Mutating a minibinder against a bacterial predicted ester cyclase

The target is a predicted ester cyclase from bacteria, or possibly one domain of it.

Target sequence: MSEFISPDDTRYDERARALVRIGREAIAVADDEKLDAYFADDFVFHGPDGDMTYPQLKSFFAAMRAAFEGFSCERRTIVSEGDHIASHTSMSGRFTAPFEASPIGTIAPTGKPMRLELINIFRYHENGQLAEEWVQYDNVGFLRQLGVDLTKAH

Starting minibinder: SERLRIYRSLSPDDQEFVRNIYEAHGAWARKFSPLGDSEEDQEAIREAAFRKAMDLLRYRRILLNQ

All structures and outcomes here are computed rather than measured, so every verdict on binding is a prediction drawn from how a modeled interface scores.

What happens on changing the binder's lysine 52 to glutamate? Lys52, in the third helix, forms a salt bridge with the target's Asp49.

Prediction: The design scores far below the starting sequence, which remains the current lead. No reliable binding pose emerges. Reversing the charge probably turns the attraction to Asp49 into repulsion.

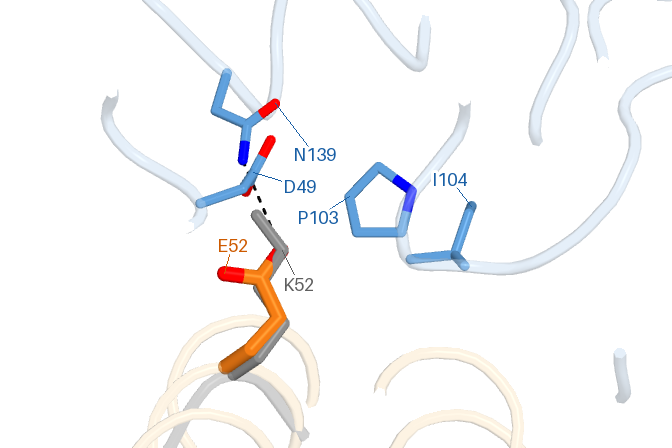
Lysine 52 to glutamate, with the old side chain gray, the new one orange, and the target's Asp49, Pro103, Ile104 and Asn139 blue. These views use one predicted model apiece and draw its polar contacts as dashes; the discussion ignores those that don't recur across predictions.

How does phenylalanine 32 to threonine fare? At the end of the binder's second helix, Phe32 rests against the target's Met52, Ser59, Phe60 and Ala101.

Prediction: The effect is negative. Thr32 only sits against the target's Gln56 and hydrogen bonds to it through its backbone. The binder's His25 and Trp28 also lose hydrogen bonds to the target. A small polar side chain likely cannot cover this mostly nonpolar patch.

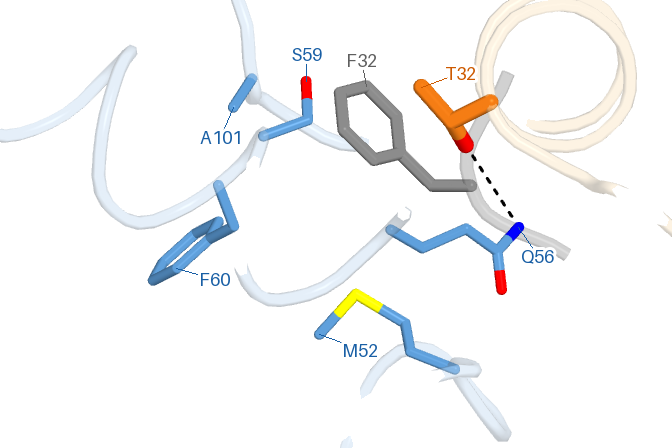
Phenylalanine 32 to threonine, beside the target's Met52, Gln56, Ser59, Phe60 and Ala101.

What about phenylalanine 32 to leucine? This puts an aliphatic side chain in place of the ring that meets the target's Met52, Ser59, Phe60 and Ala101.

Prediction: The design is inferior by the score. Leu32 touches Gln56 instead of the ring's partners. Hydrophobicity alone seems insufficient, and the patch may need the reach and flat face of an aromatic ring.

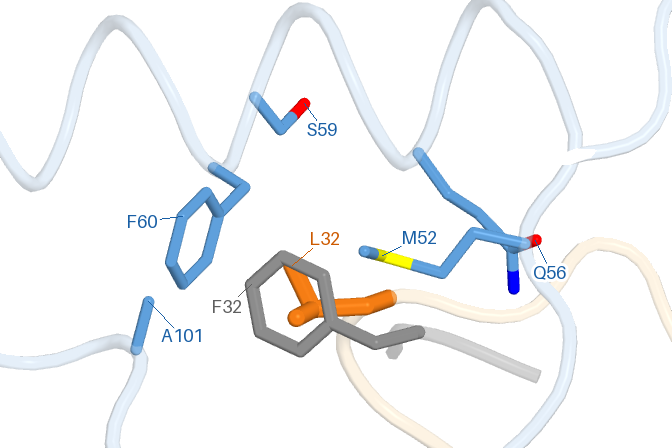
Phenylalanine 32 to leucine, with the target's Met52, Gln56, Ser59, Phe60 and Ala101.

Next door, what does serine 33 to tyrosine do? Ser33 lies in a binder loop, where its backbone hydrogen bonds to the target's Gln56.

Prediction: It scores below the current lead. Tyr33 hydrogen bonds to the backbone of the target's Asp49 and lies against Gly50 and Asp51. Meanwhile the binder's Phe32 loses Met52 and Phe60, and its Pro34 loses Asp51. The new contacts apparently cost the neighbors more than they add.

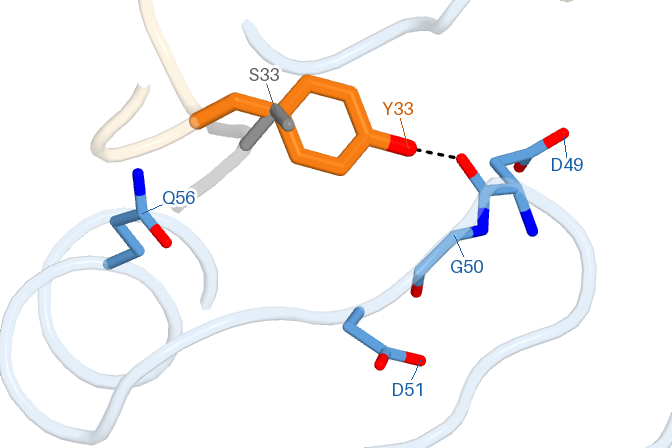
Serine 33 to tyrosine, near the target's Asp49, Gly50, Asp51 and Gln56.

How does the binder respond to isoleucine 21 to alanine? Ile21, in the second helix, leans on Ile104 in a target loop.

Prediction: The predicted effect is negative. Ala21 misses Ile104 and only grazes the target's His154, while the binder's Leu56 comes away from Leu143. A methyl group is probably too short to maintain the hydrophobic packing.

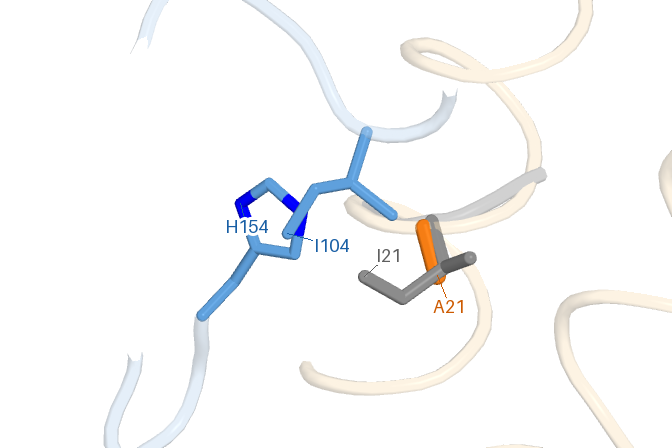
Isoleucine 21 to alanine, with the target's Ile104 and His154.

What comes of leucine 63 to glutamate? Leu63, near the end of the binder's third helix, contacts the target's Thr151.

Prediction: This design scores above the starting sequence and becomes the current lead. Glu63 forms a salt bridge with the target's Arg144 and rests on Leu150. It also lies near the like-charged Asp149, but the attraction to the arginine appears to outweigh that.

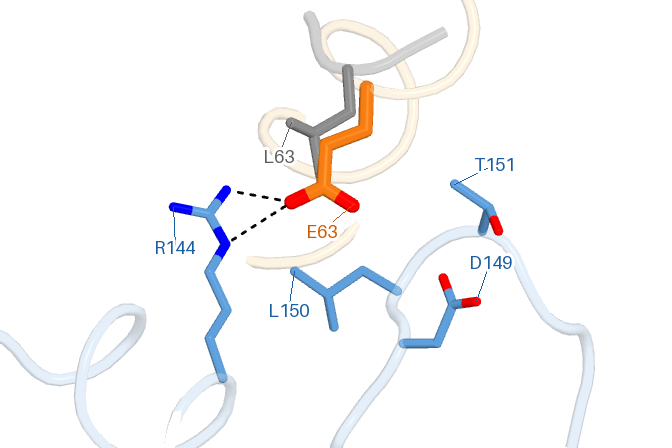
Leucine 63 to glutamate, among the target's Arg144, Asp149, Leu150 and Thr151.

And glutamate 63 to lysine? The binder's Glu63 pairs with the target's Arg144, touches Leu150 and sits close to Asp149.

Prediction: Lysine is inferior by the score, so glutamate stays. Lys63 merely brushes Thr151, losing the salt bridge without forming one to Asp149. This suggests that Arg144 determines which charge suits the position.

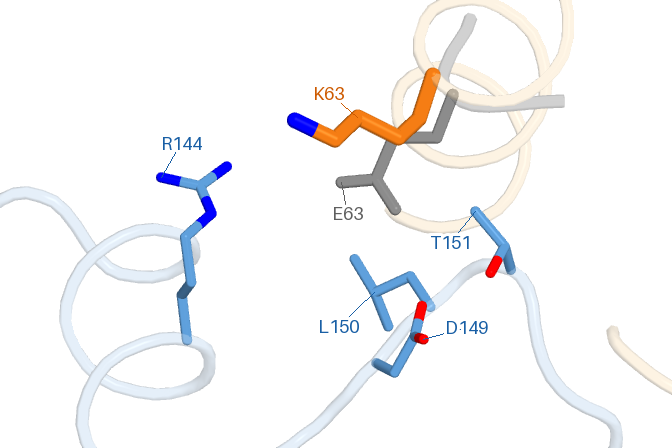
Glutamate 63 to lysine, among the target's Arg144, Asp149, Leu150 and Thr151.

What if alanine 24 to asparagine is combined with leucine 64 to serine? Ala24, in the binder's second helix, touches the target's Ile104, and Leu64, in the third, touches Thr151.

Prediction: The pair scores far below the current lead. Asn24 keeps Ile104, hydrogen bonds to its backbone and reaches the target's Gly105, while Ser64 hardly meets Thr151. Lost packing at 64 or a polar group against Ile104 could be responsible, and this design cannot separate the two.

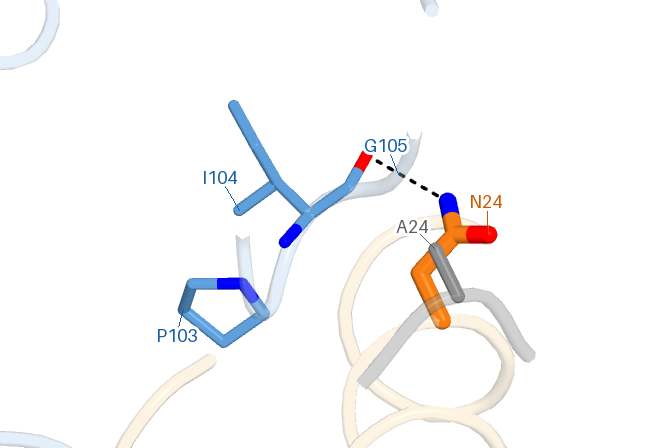
Alanine 24 to asparagine, beside the target's Pro103, Ile104 and Gly105.

How do phenylalanine 17 to isoleucine and leucine 56 to phenylalanine work together? Phe17, in the binder's second helix, lies against the target's Leu150, and Leu56, in the third, against Leu143.

Prediction: The effect is strongly negative, and the model finds no dependable pose. Both positions stay hydrophobic, so shape is the likely problem, though either mutation or both could be the cause.

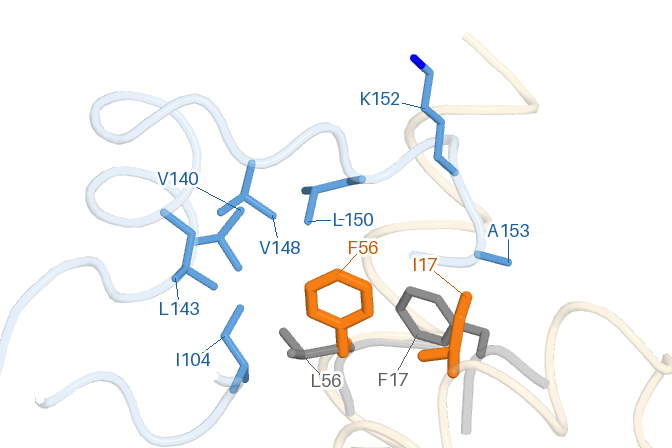
Phenylalanine 17 to isoleucine and leucine 56 to phenylalanine, with the target's Ile104, Val140, Leu143, Val148, Leu150, Lys152 and Ala153.

What does tryptophan 28 to tyrosine bring? Trp28, in the binder's second helix, packs against the target's Asp49, Ser102 and Pro103 and hydrogen bonds to the backbone of Ala101.

Prediction: The design is superior by the score and takes over as the current lead. Tyr28 contacts the same residues, with packing replacing the hydrogen bond to Ala101. The binder's Lys52 now reaches Pro103, and the backbone of its Lys31 hydrogen bonds to Gln56. The smaller ring may let the binder settle closer to these target loops.

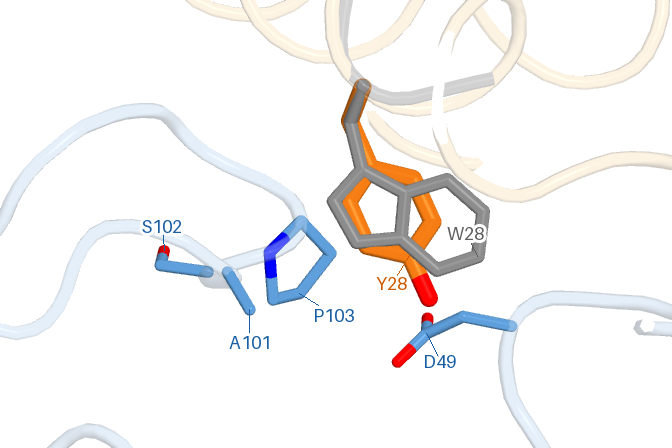
Tryptophan 28 to tyrosine, against the target's Asp49, Ala101, Ser102 and Pro103.

Does glycine 26 to alanine make a difference? Gly26 is in the binder's second helix and has no consistent contact with the target.

Prediction: The score is about level, and the current lead stands. Ala26 makes no lasting contact either, and the binder's Phe32 loses touch with Met52. Alanine generally suits helices better than glycine, but no benefit shows here.

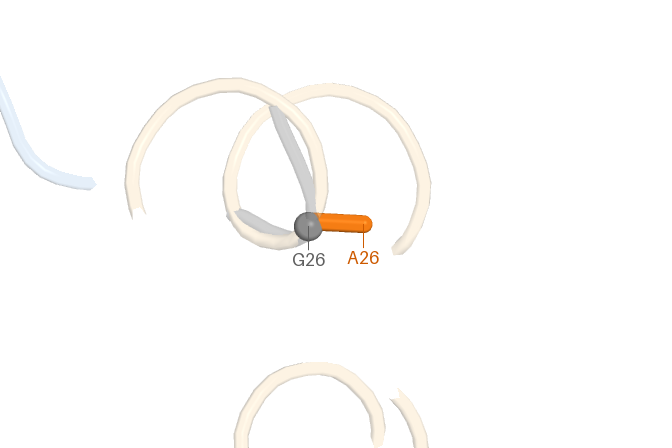
Glycine 26 to alanine, with no target residue close enough to draw.

What about serine 11 to aspartate? Ser11 sits in a binder loop without a regular partner on the target.

Prediction: The effect is neutral, and the mutation is not kept. Asp11 also stays clear of the target, which probably explains why the added charge matters little.

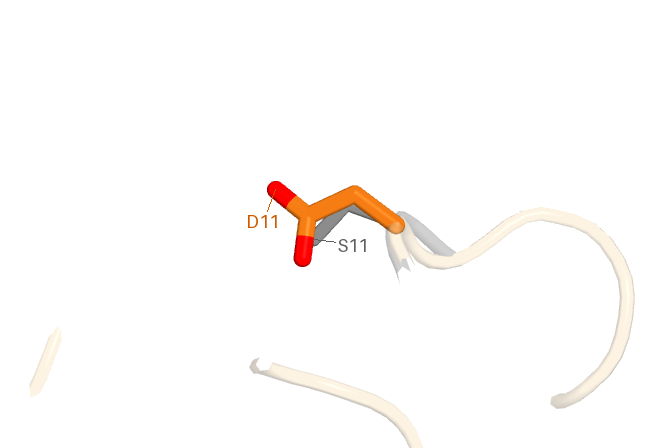
Serine 11 to aspartate, with no target residue near enough to show.

How does asparagine 20 to aspartate compare? Asn20, in the binder's second helix, hydrogen bonds to the backbone of the target's His154.

Prediction: It roughly ties with the current lead, which keeps its asparagine. Asp20 still lies against His154, without the hydrogen bond. That bond, at the very end of the target chain, seems to contribute little.

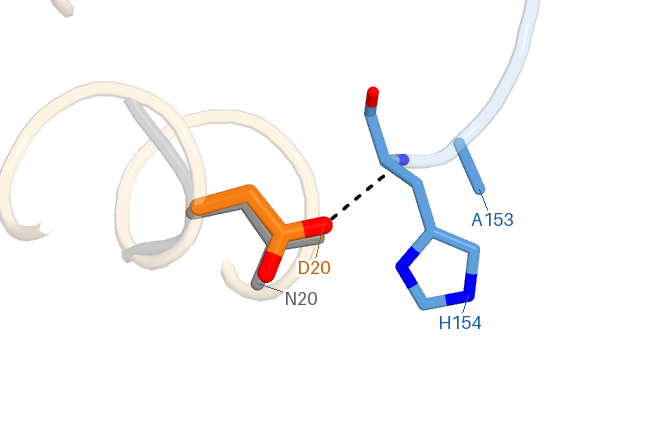
Asparagine 20 to aspartate, beside the target's Ala153 and His154.

What follows from glutamate 16 to isoleucine together with arginine 60 to tryptophan? The binder's Glu16 skims the target's Ala153. Arg60, in the third helix, packs against Leu150 and Thr151 and hydrogen bonds to their backbone.

Prediction: This design is far inferior by the score. Ile16 has no stable target contact, while Trp60 retains the arginine's partners and adds the target's Lys152 and Ala153. Elsewhere the binder's Lys52 loses Pro103 and its Leu56 loses Leu143. The bulky ring may shift the third helix, but neither mutation is tested alone.

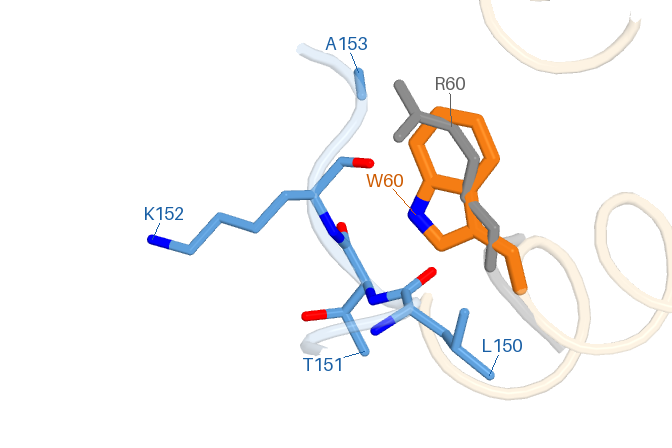
Arginine 60 to tryptophan, along the target's Leu150, Thr151, Lys152 and Ala153.

Where does phenylalanine 32 to serine land? In the current lead, the binder's Phe32 covers the target's Met52, Ser59, Phe60 and Ala101.

Prediction: It lands far below the current lead, with no trustworthy pose. Serine is even smaller than threonine or leucine, and the result supports the idea that this ring anchors the binder.

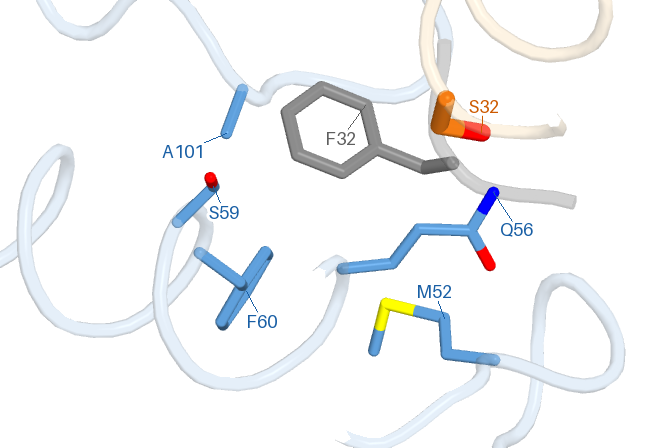
Phenylalanine 32 to serine, with the variant laid onto the earlier design's pose near the target's Met52, Gln56, Ser59, Phe60 and Ala101.

What is the effect of phenylalanine 17 to proline? The binder's Phe17 is a helical residue resting on the target's Leu150.

Prediction: The predicted effect is large and negative. Pro17 holds no consistent target contact, and the binder's Ile21 and Lys52 lose Ile104 and Pro103, respectively. Beyond removing the aromatic ring, proline lacks a backbone NH and may distort the helix.

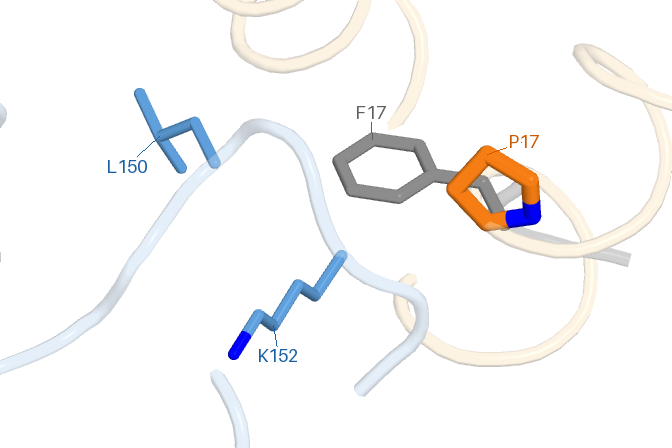
Phenylalanine 17 to proline, near the target's Leu150 and Lys152.

How does phenylalanine 32 to leucine behave with Tyr28 and Glu63 now in the binder? The ring being replaced still meets the target's Met52, Ser59, Phe60 and Ala101.

Prediction: The design scores far below the current lead. Leu32 again touches only Gln56, and the binder's Phe17 loses Leu150 while its Tyr28 loses Asp49. Such scattered changes suggest that the whole binder shifts without the ring.

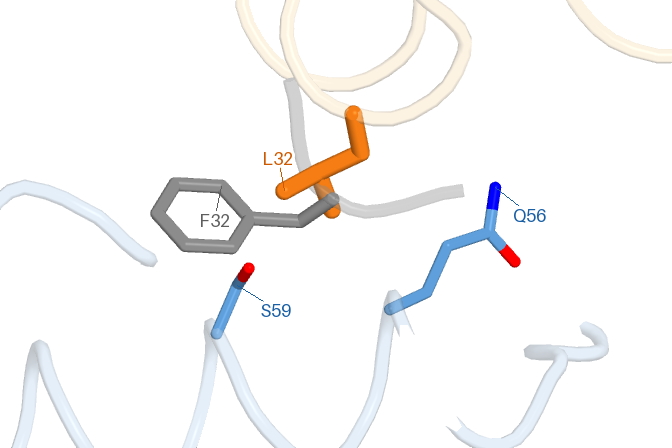
Phenylalanine 32 to leucine, with the old binder laid onto the new pose beside the target's Gln56 and Ser59.

What does leucine 64 to threonine do? Leu64, near the binder's C-terminus, lies against the target's Thr151.

Prediction: Threonine is inferior by the score. Like serine earlier, it makes only glancing contact with Thr151. A longer nonpolar side chain seems necessary to span the gap.

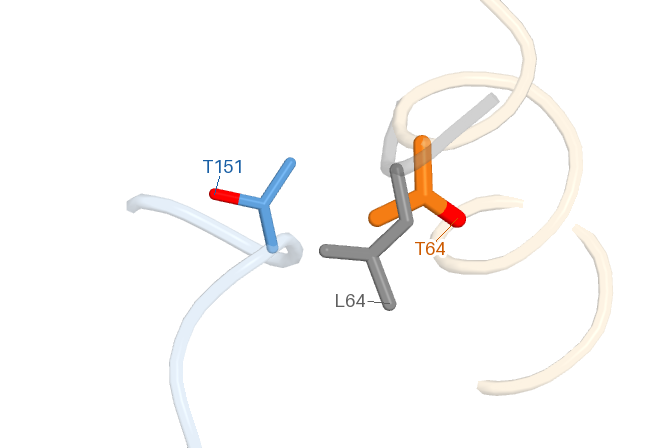
Leucine 64 to threonine, next to the target's Thr151.

What happens when alanine 29 to leucine accompanies glutamate 63 to aspartate? Ala29, in the binder's second helix, has no regular target contact. Glu63 bridges to the target's Arg144 and touches Leu150, close to Asp149.

Prediction: The effect is positive, and both mutations enter the current lead. Asp63 keeps the salt bridge, no longer sits close to Asp149 and gives up Leu150. Leu29 lightly touches the target's Asp49, and the binder's His25 gains packing against Asp49 and Pro103. Less repulsion at 63 or a snugger fit around 25 and 29 could explain the gain, so neither mutation can take sole credit.

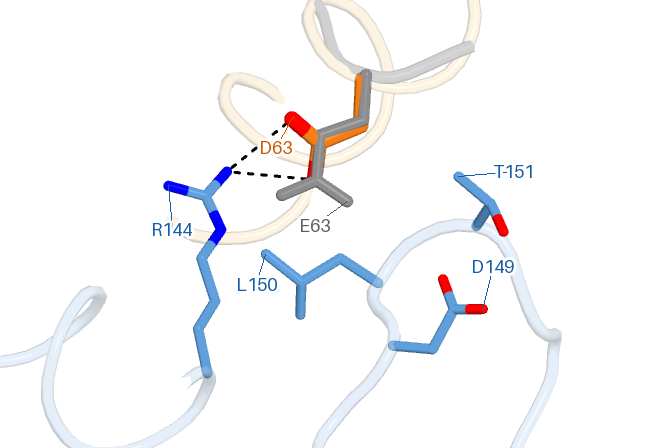
Glutamate 63 to aspartate, with the target's Arg144, Asp149, Leu150 and Thr151.

This is the best design overall. It scores far above the start and has a confidently predicted interface, carrying tryptophan 28 to tyrosine, alanine 29 to leucine and leucine 63 to aspartate.

Final sequence: SERLRIYRSLSPDDQEFVRNIYEAHGAYLRKFSPLGDSEEDQEAIREAAFRKAMDLLRYRRIDLNQ

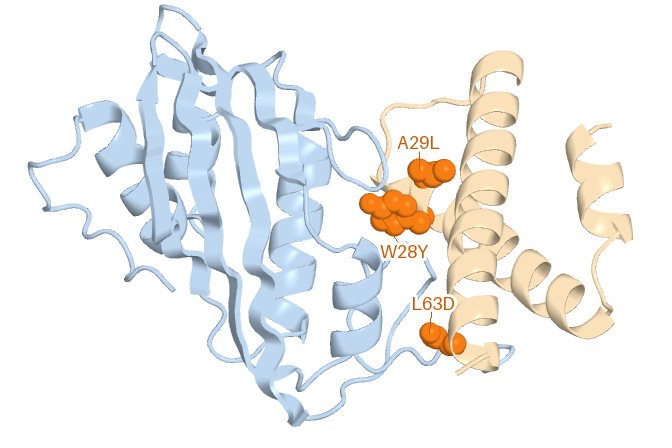
The final complex, with the target pale blue, the binder pale orange and the side chains that differ from the start as orange spheres.

The predictions favor a binder with well-fitted nonpolar side chains and complementary charges. Phe32 belongs against the target's Met52, Ser59, Phe60 and Ala101, where every smaller replacement tried scores lower. At binder position 28, tyrosine suits the target's Ala101 to Pro103 stretch better than tryptophan. The binder's Phe17, Ile21 and Leu64 are worth keeping against Leu150, Ile104 and Thr151, respectively. So, more tentatively, are its Ala24, Leu56 and Arg60, which change only in paired mutations.

For charge, the predictions favor a positive side chain at binder position 52, facing the target's Asp49, and a negative one at 63, facing Arg144. The mutations tried at binder positions 11, 20 and 26 make little difference. They argue against reversing either charge, shrinking the hydrophobic contacts, putting proline at 17, or adding bulk at 33, where new contacts displace existing ones.